The starting design is a 63-residue minibinder modelled against the microcystin LR degradation protein MlrC N-terminal domain-containing protein. Its first strand lies along a target strand, pairing backbone to backbone.

Target sequence: MKVMIARLNHETNTFSPVPTPLAAFGNDGPAFGAQAYEDNKGKRTAMSAFIDLAEANGASLVTPVSATAYPSGRVDAAAYRTLCDAIVAGARGCGAILLDLHGAMAVESTDDGEGDLLERLRQQTPDVPIAVALDLHGNVTPKMMANADVIVSFKTYPHVDMYETGEHAGRSQFGWLNGGPRPAPCAMP

Starting design: SYLEGLFLMLRRPNGEIKILEIVRVDRSDPDDPKYSVYDSVTDETVVVDAAEAERIIEEFINN

A model of the two together, with the target as the first chain:
Amino acid sequence: MKVMIARLNHETNTFSPVPTPLAAFGNDGPAFGAQAYEDNKGKRTAMSAFIDLAEANGASLVTPVSATAYPSGRVDAAAYRTLCDAIVAGARGCGAILLDLHGAMAVESTDDGEGDLLERLRQQTPDVPIAVALDLHGNVTPKMMANADVIVSFKTYPHVDMYETGEHAGRSQFGWLNGGPRPAPCAMP
Amino acid sequence: SYLEGLFLMLRRPNGEIKILEIVRVDRSDPDDPKYSVYDSVTDETVVVDAAEAERIIEEFINN
Repeated sequence: MKVMIARLNHETNTFSPVPTPLAAFGNDGPAFGAQAYEDNKGKRTAMSAFIDLAEANGASLVTPVSATAYPSGRVDAAAYRTLCDAIVAGARGCGAILLDLHGAMAVESTDDGEGDLLERLRQQTPDVPIAVALDLHGNVTPKMMANADVIVSFKTYPHVDMYETGEHAGRSQFGWLNGGPRPAPCAMP
Repeated sequence: SYLEGLFLMLRRPNGEIKILEIVRVDRSDPDDPKYSVYDSVTDETVVVDAAEAERIIEEFINN
């Protein structure tokens, strides 16, 4: 089975007038493809946990984007479109989607950057399960809940590291994929 | 495993959303911490030990 794993992580400070351009997502912009995999394999991100779980389950991986920016102002609309277009394209032909998101990313055009991405993915691939790991400062919006199948976060001090958040989200999704109950709720009383 | 502060949302096969949340941990007895576990299906919070919290979470995921 082919699994798409991506990271798009930015906490927006809406009081900052300084926009967040594409180049701010990493040392020299975002990582794509194999570089996104290499930047996260063996690390402590939620994407790292997703990679480990997918590989342990014998999945082939698609890693279209790894993009992280320090807290700053709203993301440029063009930057957001570039990152989201790559993620949405990477999901084609995959049997599962796992996303390492923040939960507080605002864009020039929307206050719910994560929700809008999830809505696009759900619309393109309505039958593909979507699992999300969020940062502790992230918010779960109604749009996110409507367009994902698993959402996990930890909201305490001291912080649980993000790898553990990814583990919970990933185990929930792979438990389902590995032959969890096949529901037929309409079939029997 | 470390469960403090867990928020877990799952979409059920019928499309309904269920939420489980660890809303409090009481460590007044450090050898036996107690977890307040909220389950949106029952709309109840129960106070349980670590082993029972793990069992509740596992059952929540599998149902």

The binder's Gly5, Phe7, Met9 and Arg11 form backbone hydrogen bonds with the target's Lys155, Ser153, Ile151 and Asp149, respectively, and side chains pack on either face of the paired strands. Every structure and every effect on binding described here is computed, not measured. Mutations are always in the binder, and each mutant is made from and compared with the running best, initially the starting design.

The first mutant changes Leu6 to Val, where leucine packs against the target's Phe154. This is predicted to be damaging. Valine still reaches Phe154, but the binder shifts, losing the Gly5 hydrogen bond and its Ile17 contact with target Met145 while gaining contacts elsewhere. The shorter side chain may need a less favorable pose to reach the ring.

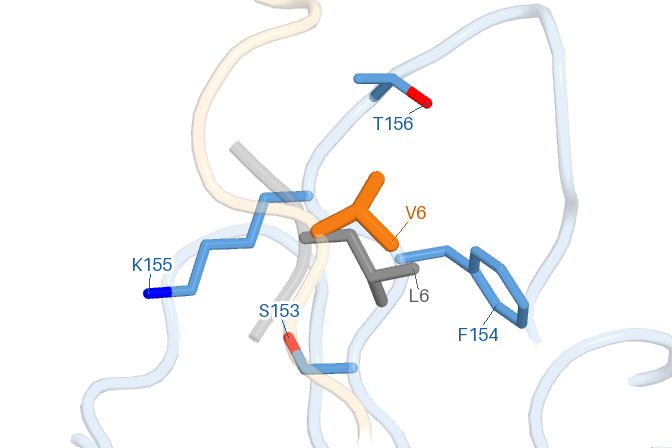
Leu6 to Val near target Phe154 and Lys155, with the old binder laid onto the new pose (old side chain gray, new orange, target residues blue). These views use one predicted model apiece and draw its polar contacts as dashes; some don't hold up in repeat predictions, and the text doesn't count them.

Next come Glu4 to Val, Leu6 to Ile, Arg11 to His and Pro13 to Ala. Glu4 touches target Thr156, Leu6 touches Phe154, and Pro13 has no regular partner. Arg11 hydrogen-bonds to the target backbone at Met145, Ala146 and Ala148. The combination is predicted to be severely damaging, and no reliable pose emerges. Histidine probably cannot match arginine's reach, though any of the mutations could contribute.

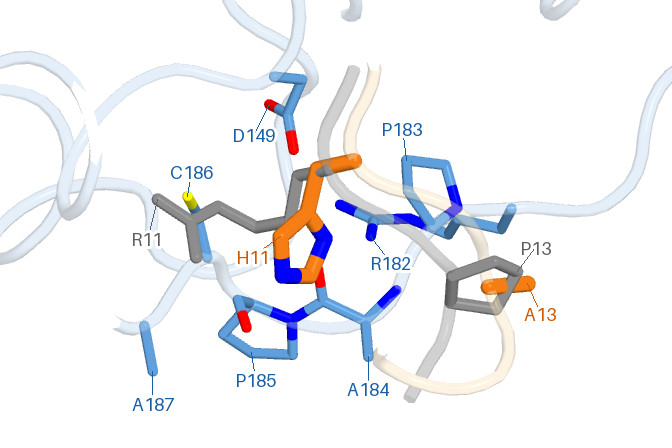
Arg11 to His and Pro13 to Ala, with target Asp149 and the stretch from Arg182 to Ala187.

Leu10 to Gln is paired with Arg11 to Gln. Leu10 rests on target Val150, and Arg11 bonds to the backbone around Ala146. The predicted damage is large, leaving the binder's placement uncertain. Plausibly, one amide is a poor partner for valine, while the other offers fewer hydrogen-bond donors than arginine.

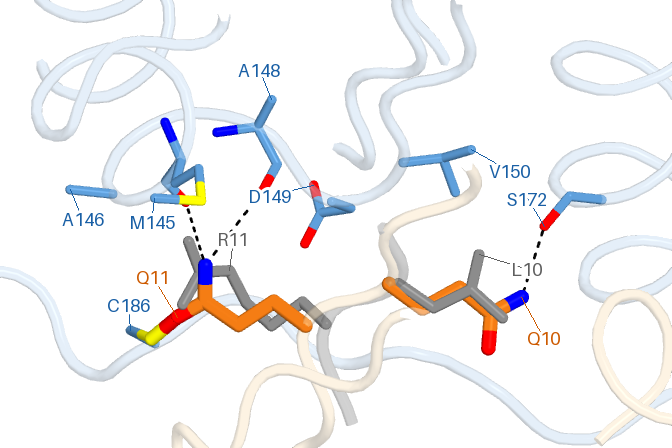
Leu10 to Gln and Arg11 to Gln beside target Met145, Asp149 and Val150.

Another mutant combines Glu4 to Trp, at the contact with target Thr156, and Phe7 to Lys, at the contact with Val140. This is predicted to be highly damaging, and the complex cannot be modelled with confidence. A charge on a hydrophobic patch is a likely cost, but the added bulk at position 4 may also matter.

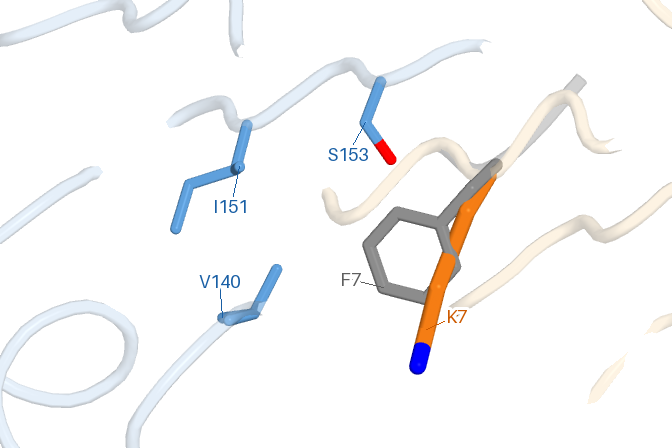
Phe7 to Lys near target Val140, Ile151 and Ser153.

Phe7 to Leu alters the side chain on target Val140 alone. The mutation is predicted to be damaging, and no dependable pose is found. Since leucine is also hydrophobic, the site seems to need the size or flat face of an aromatic ring.

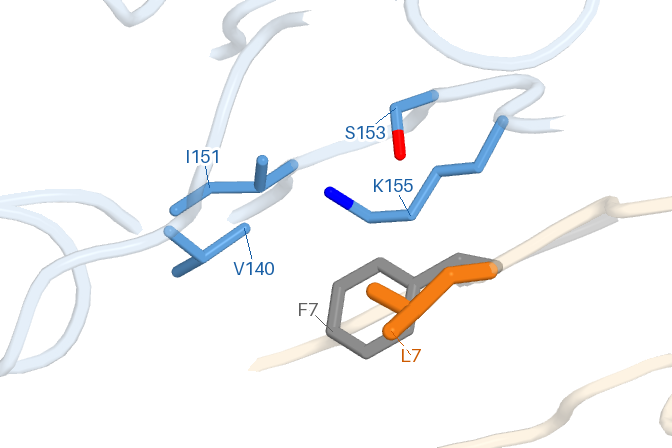
Phe7 to Leu among target Val140, Ile151, Ser153 and Lys155.

Tyr2 to Arg replaces a loop residue that only grazes the target's Phe154 and His168. It is predicted to be advantageous, and this mutant becomes the running best. Arg2 packs against target Val160 and forms a salt bridge with Glu164. A long, flexible, positive side chain apparently finds partners that tyrosine misses.

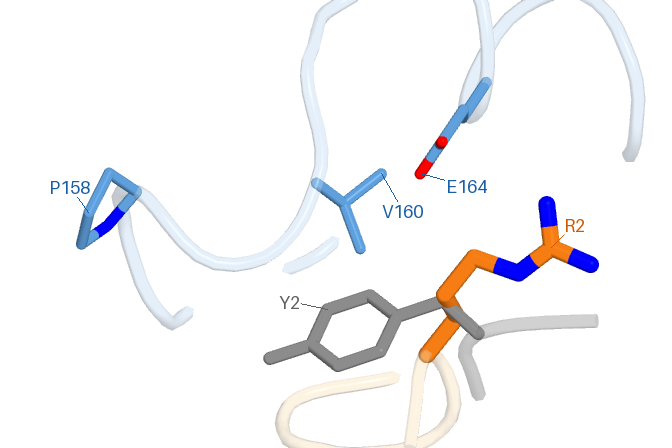
Tyr2 to Arg with target Pro158, Val160 and Glu164.

Gly5 to Trp comes with Arg11 to Trp. Gly5 pairs with the backbone of target Lys155, and Arg11 now adds a salt bridge with Asp149 to its hydrogen bonds. Severe damage is predicted, with no trustworthy pose. A large ring may crowd position 5, and tryptophan at 11 cannot supply arginine's charge.

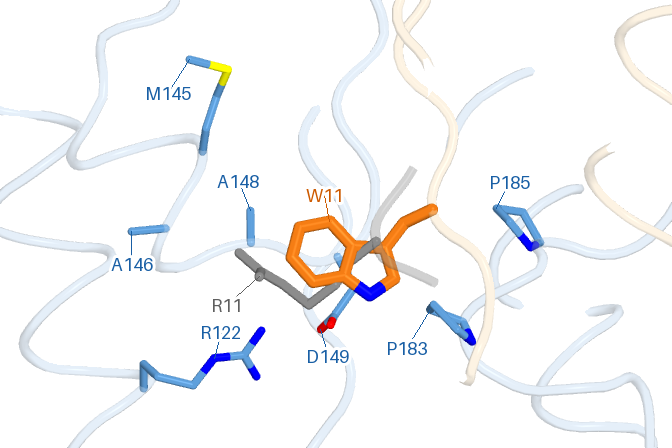
Arg11 to Trp near target Met145, Ala146 and Asp149, with the mutant laid onto the earlier design's pose.

The next mutant makes Phe7 to Trp and Leu10 to Met. Here Phe7 touches the target's Val140 and Lys155, and Leu10 touches Val150. The pair is predicted to be advantageous, and both mutations enter the running best. Trp7 keeps those contacts and adds Ile151, while Met10 extends to Ser172. The pose shifts, bringing binder Leu6 against target His168 and Arg2 to Phe154 and His168. Fuller hydrophobic packing probably explains the gain, though neither mutation can be credited separately.

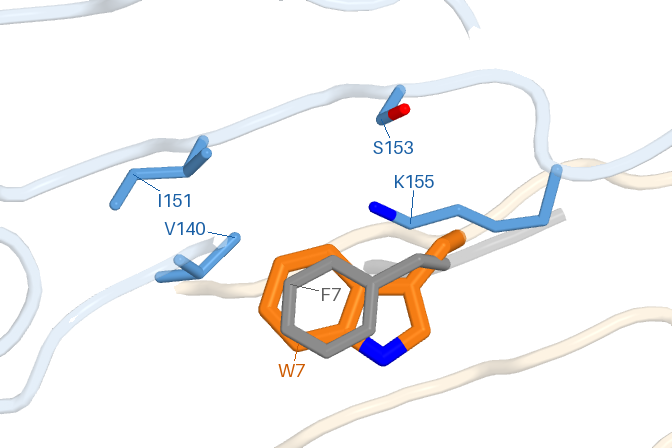
Phe7 to Trp with target Val140, Ile151, Ser153 and Lys155.

Leu8 to Met is combined with Arg11 to Tyr. Leu8 only brushes the target around Val152, while Arg11 holds its backbone hydrogen bonds and the salt bridge to Asp149. This mutant is predicted to be strongly damaging. Met8 packs on Val152, but binder Met9 loses target Val150. Tyr11 still touches Asp149 and bonds to Met145, yet lacks the salt bridge and the bonds to Ala146 and Ala148, a likely source of the loss.

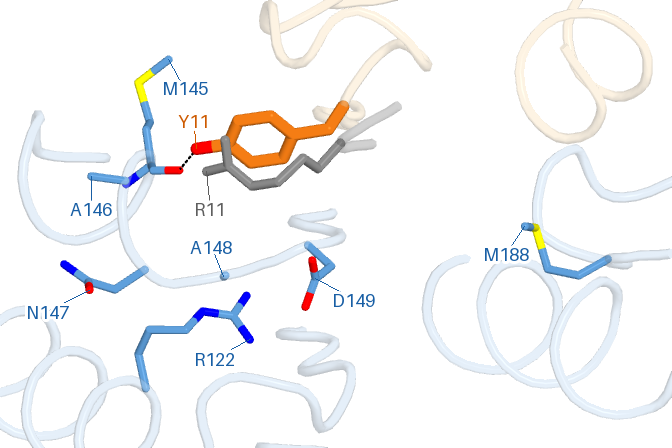
Arg11 to Tyr near target Arg122, Asp149 and the backbone from Met145 to Ala148.

Asn14 to Asp changes a loop residue with no lasting target contact. It is predicted to be tolerated, and the running best stays as it is. Aspartate finds no partner either, so its charge presumably lies too far away to matter.

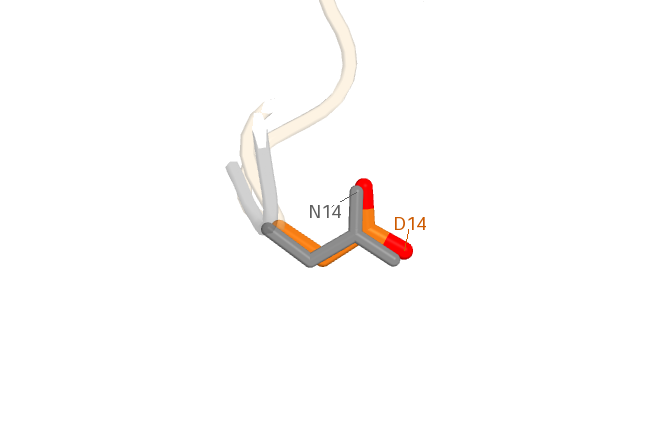
Asn14 to Asp, with no target residue close enough to be drawn.

Leu8 to Met now appears alone, at the position that skims the target near Val152. The prediction is that it is tolerated, and it is not carried forward. Met8 packs on Val152, so an added contact need not bring a gain. This also points to Arg11 to Tyr as the damaging mutation in the earlier pair.

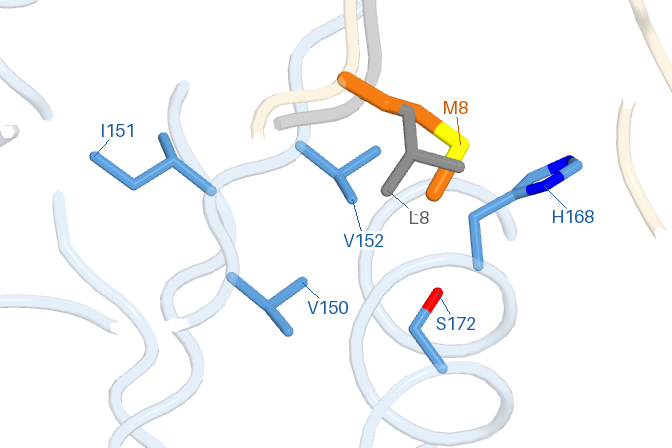
Leu8 to Met near target Val150, Val152, His168 and Ser172.

Arg2 to Glu, Leu3 to Gly, Met9 to Glu and Asn62 to Asp arrive together. Arg2 contacts target Phe154 and His168, while Leu3 and Asn62 lightly touch Phe154 and Pro181, respectively. Met9 packs among Met145, Asp149, Val150 and Ile151. The set is predicted to be very damaging and yields no convincing pose. Glutamate in a largely hydrophobic site beside Asp149 is one suspect, and charge reversal at position 2 is another.

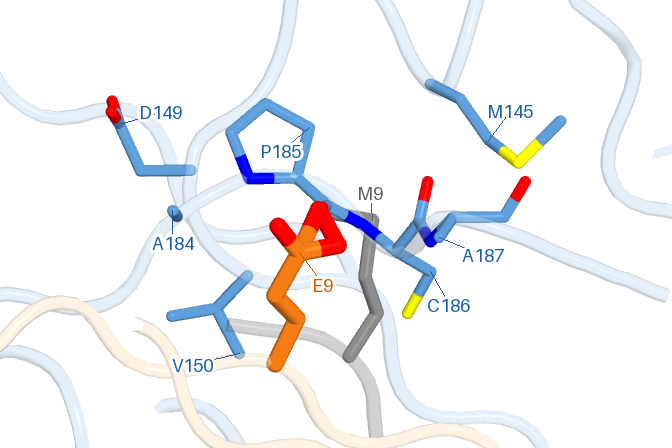
Met9 to Glu near target Met145, Asp149 and Val150.

Another mutant carries Leu8 to Phe, Arg11 to Lys, Pro13 to Met and Ile61 to Asp. Leu8 and Pro13 make little or no contact, Arg11 is bonded to target Asp149 and the nearby backbone, and Ile61, in the binder's helix, rests on Ser172. Heavy damage is predicted. The strand appears to slip by one residue: Phe8 takes over target Val140, Ile151 and Ser153, and Leu6 replaces Gly5 opposite Lys155. Met13 packs on Pro181 through Pro183 and Asp61 bonds to His168, but Lys11 hardly reaches the target. Positive charge alone may not hold position 11, although the new ring could also drive the slip.

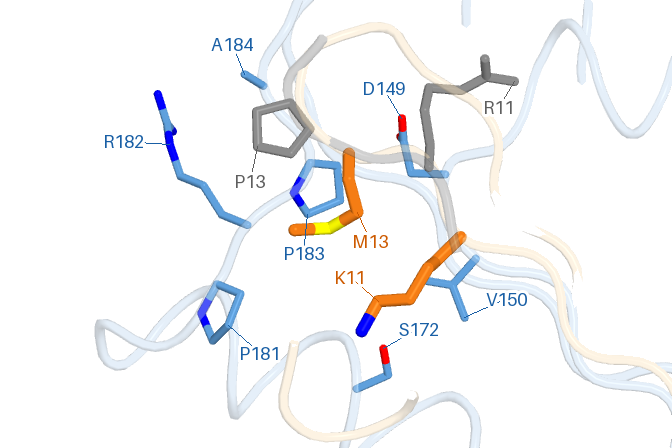
Arg11 to Lys and Pro13 to Met, with target Asp149, Val150 and Pro181 through Ala184.

Ile17 to Leu accompanies Glu59 to Asp. Ile17, on the binder's second strand, touches target Met145, whereas Glu59 has no consistent contact. Both together are predicted to be tolerated, leaving the running best unchanged. Leu17 keeps the Met145 contact and Asp59 stays clear of the target, as might be expected of such conservative swaps.

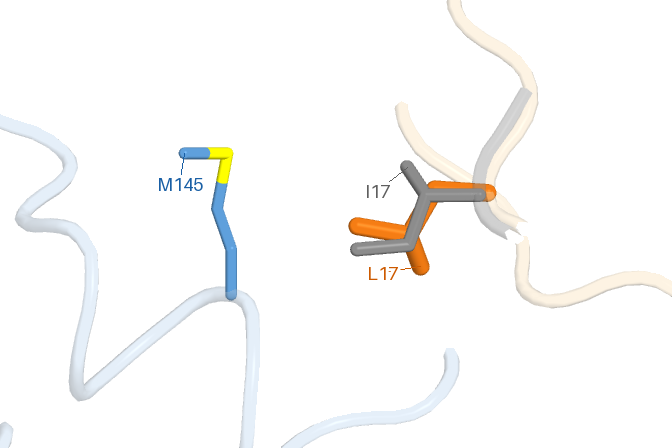
Ile17 to Leu beside target Met145.

Arg12 to Gln, Glu16 to Thr, Glu59 to Asp and Ile61 to Arg form the next mutant. Of the old residues, only Ile61 has a regular contact, with target Ser172. This combination is predicted to be advantageous, and all of it passes into the running best. Arg61 keeps Ser172, packs along Arg171 and hydrogen-bonds to His168, while binder Arg2 lets go of Phe154 and His168. Gln12 grazes Pro183 and Ala184, and Thr16 and Asp59 remain without partners. Arg61's reach to the target helix is the likeliest explanation, but it is not tested alone.

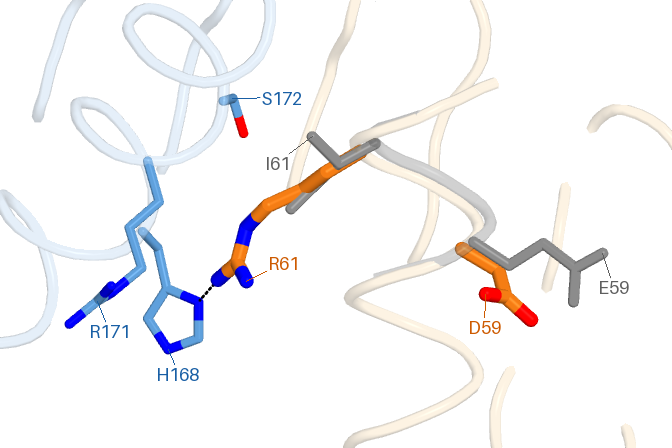
Ile61 to Arg and Glu59 to Asp, with target His168, Arg171 and Ser172.

That mutant is the overall best, with a confidently modelled interface and a large predicted advantage over the start. It carries Tyr2 to Arg, Phe7 to Trp, Leu10 to Met, Arg12 to Gln, Glu16 to Thr, Glu59 to Asp and Ile61 to Arg.

Final design: SRLEGLWLMMRQPNGTIKILEIVRVDRSDPDDPKYSVYDSVTDETVVVDAAEAERIIEDFRNN

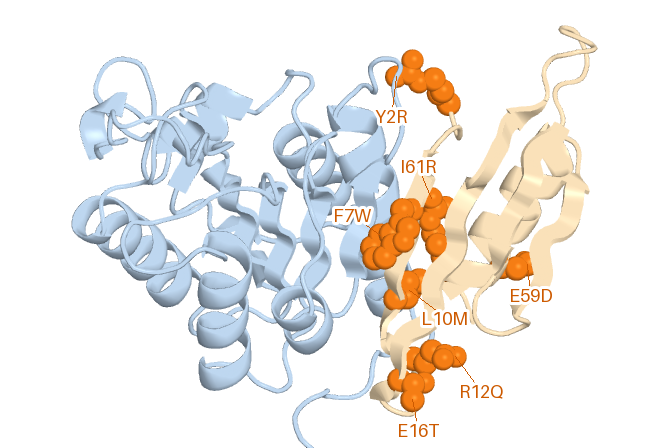
The whole final complex, with the target pale blue, the binder pale orange and side chains that differ from the start as orange spheres.

For this target, the predictions favor a binder strand paired in register with the stretch from Asp149 to Lys155, through binder positions 5, 7, 9 and 11. They favor leucine at 6 against Phe154, a large aromatic at 7 over Val140 and Ile151, and hydrophobic side chains such as methionine at 9 and 10, around Met145 and Val150. Arginine suits position 11, where it bonds to the target backbone and to Asp149 despite the like charge of nearby Arg122. Every mutant that replaces it fares much worse, though each also carries other mutations.

At the edges, the predictions favor arginine at 61, against the target helix, and at 2, although its partner varies and ends up as His159. Modest swaps at 8, 14, 17 and 59 appear tolerated. They argue against smaller side chains at 6 or 7 and, less certainly, against charged or polar residues at 7, 9 and 10, bulk at 5, and combinations that pull the strand out of register.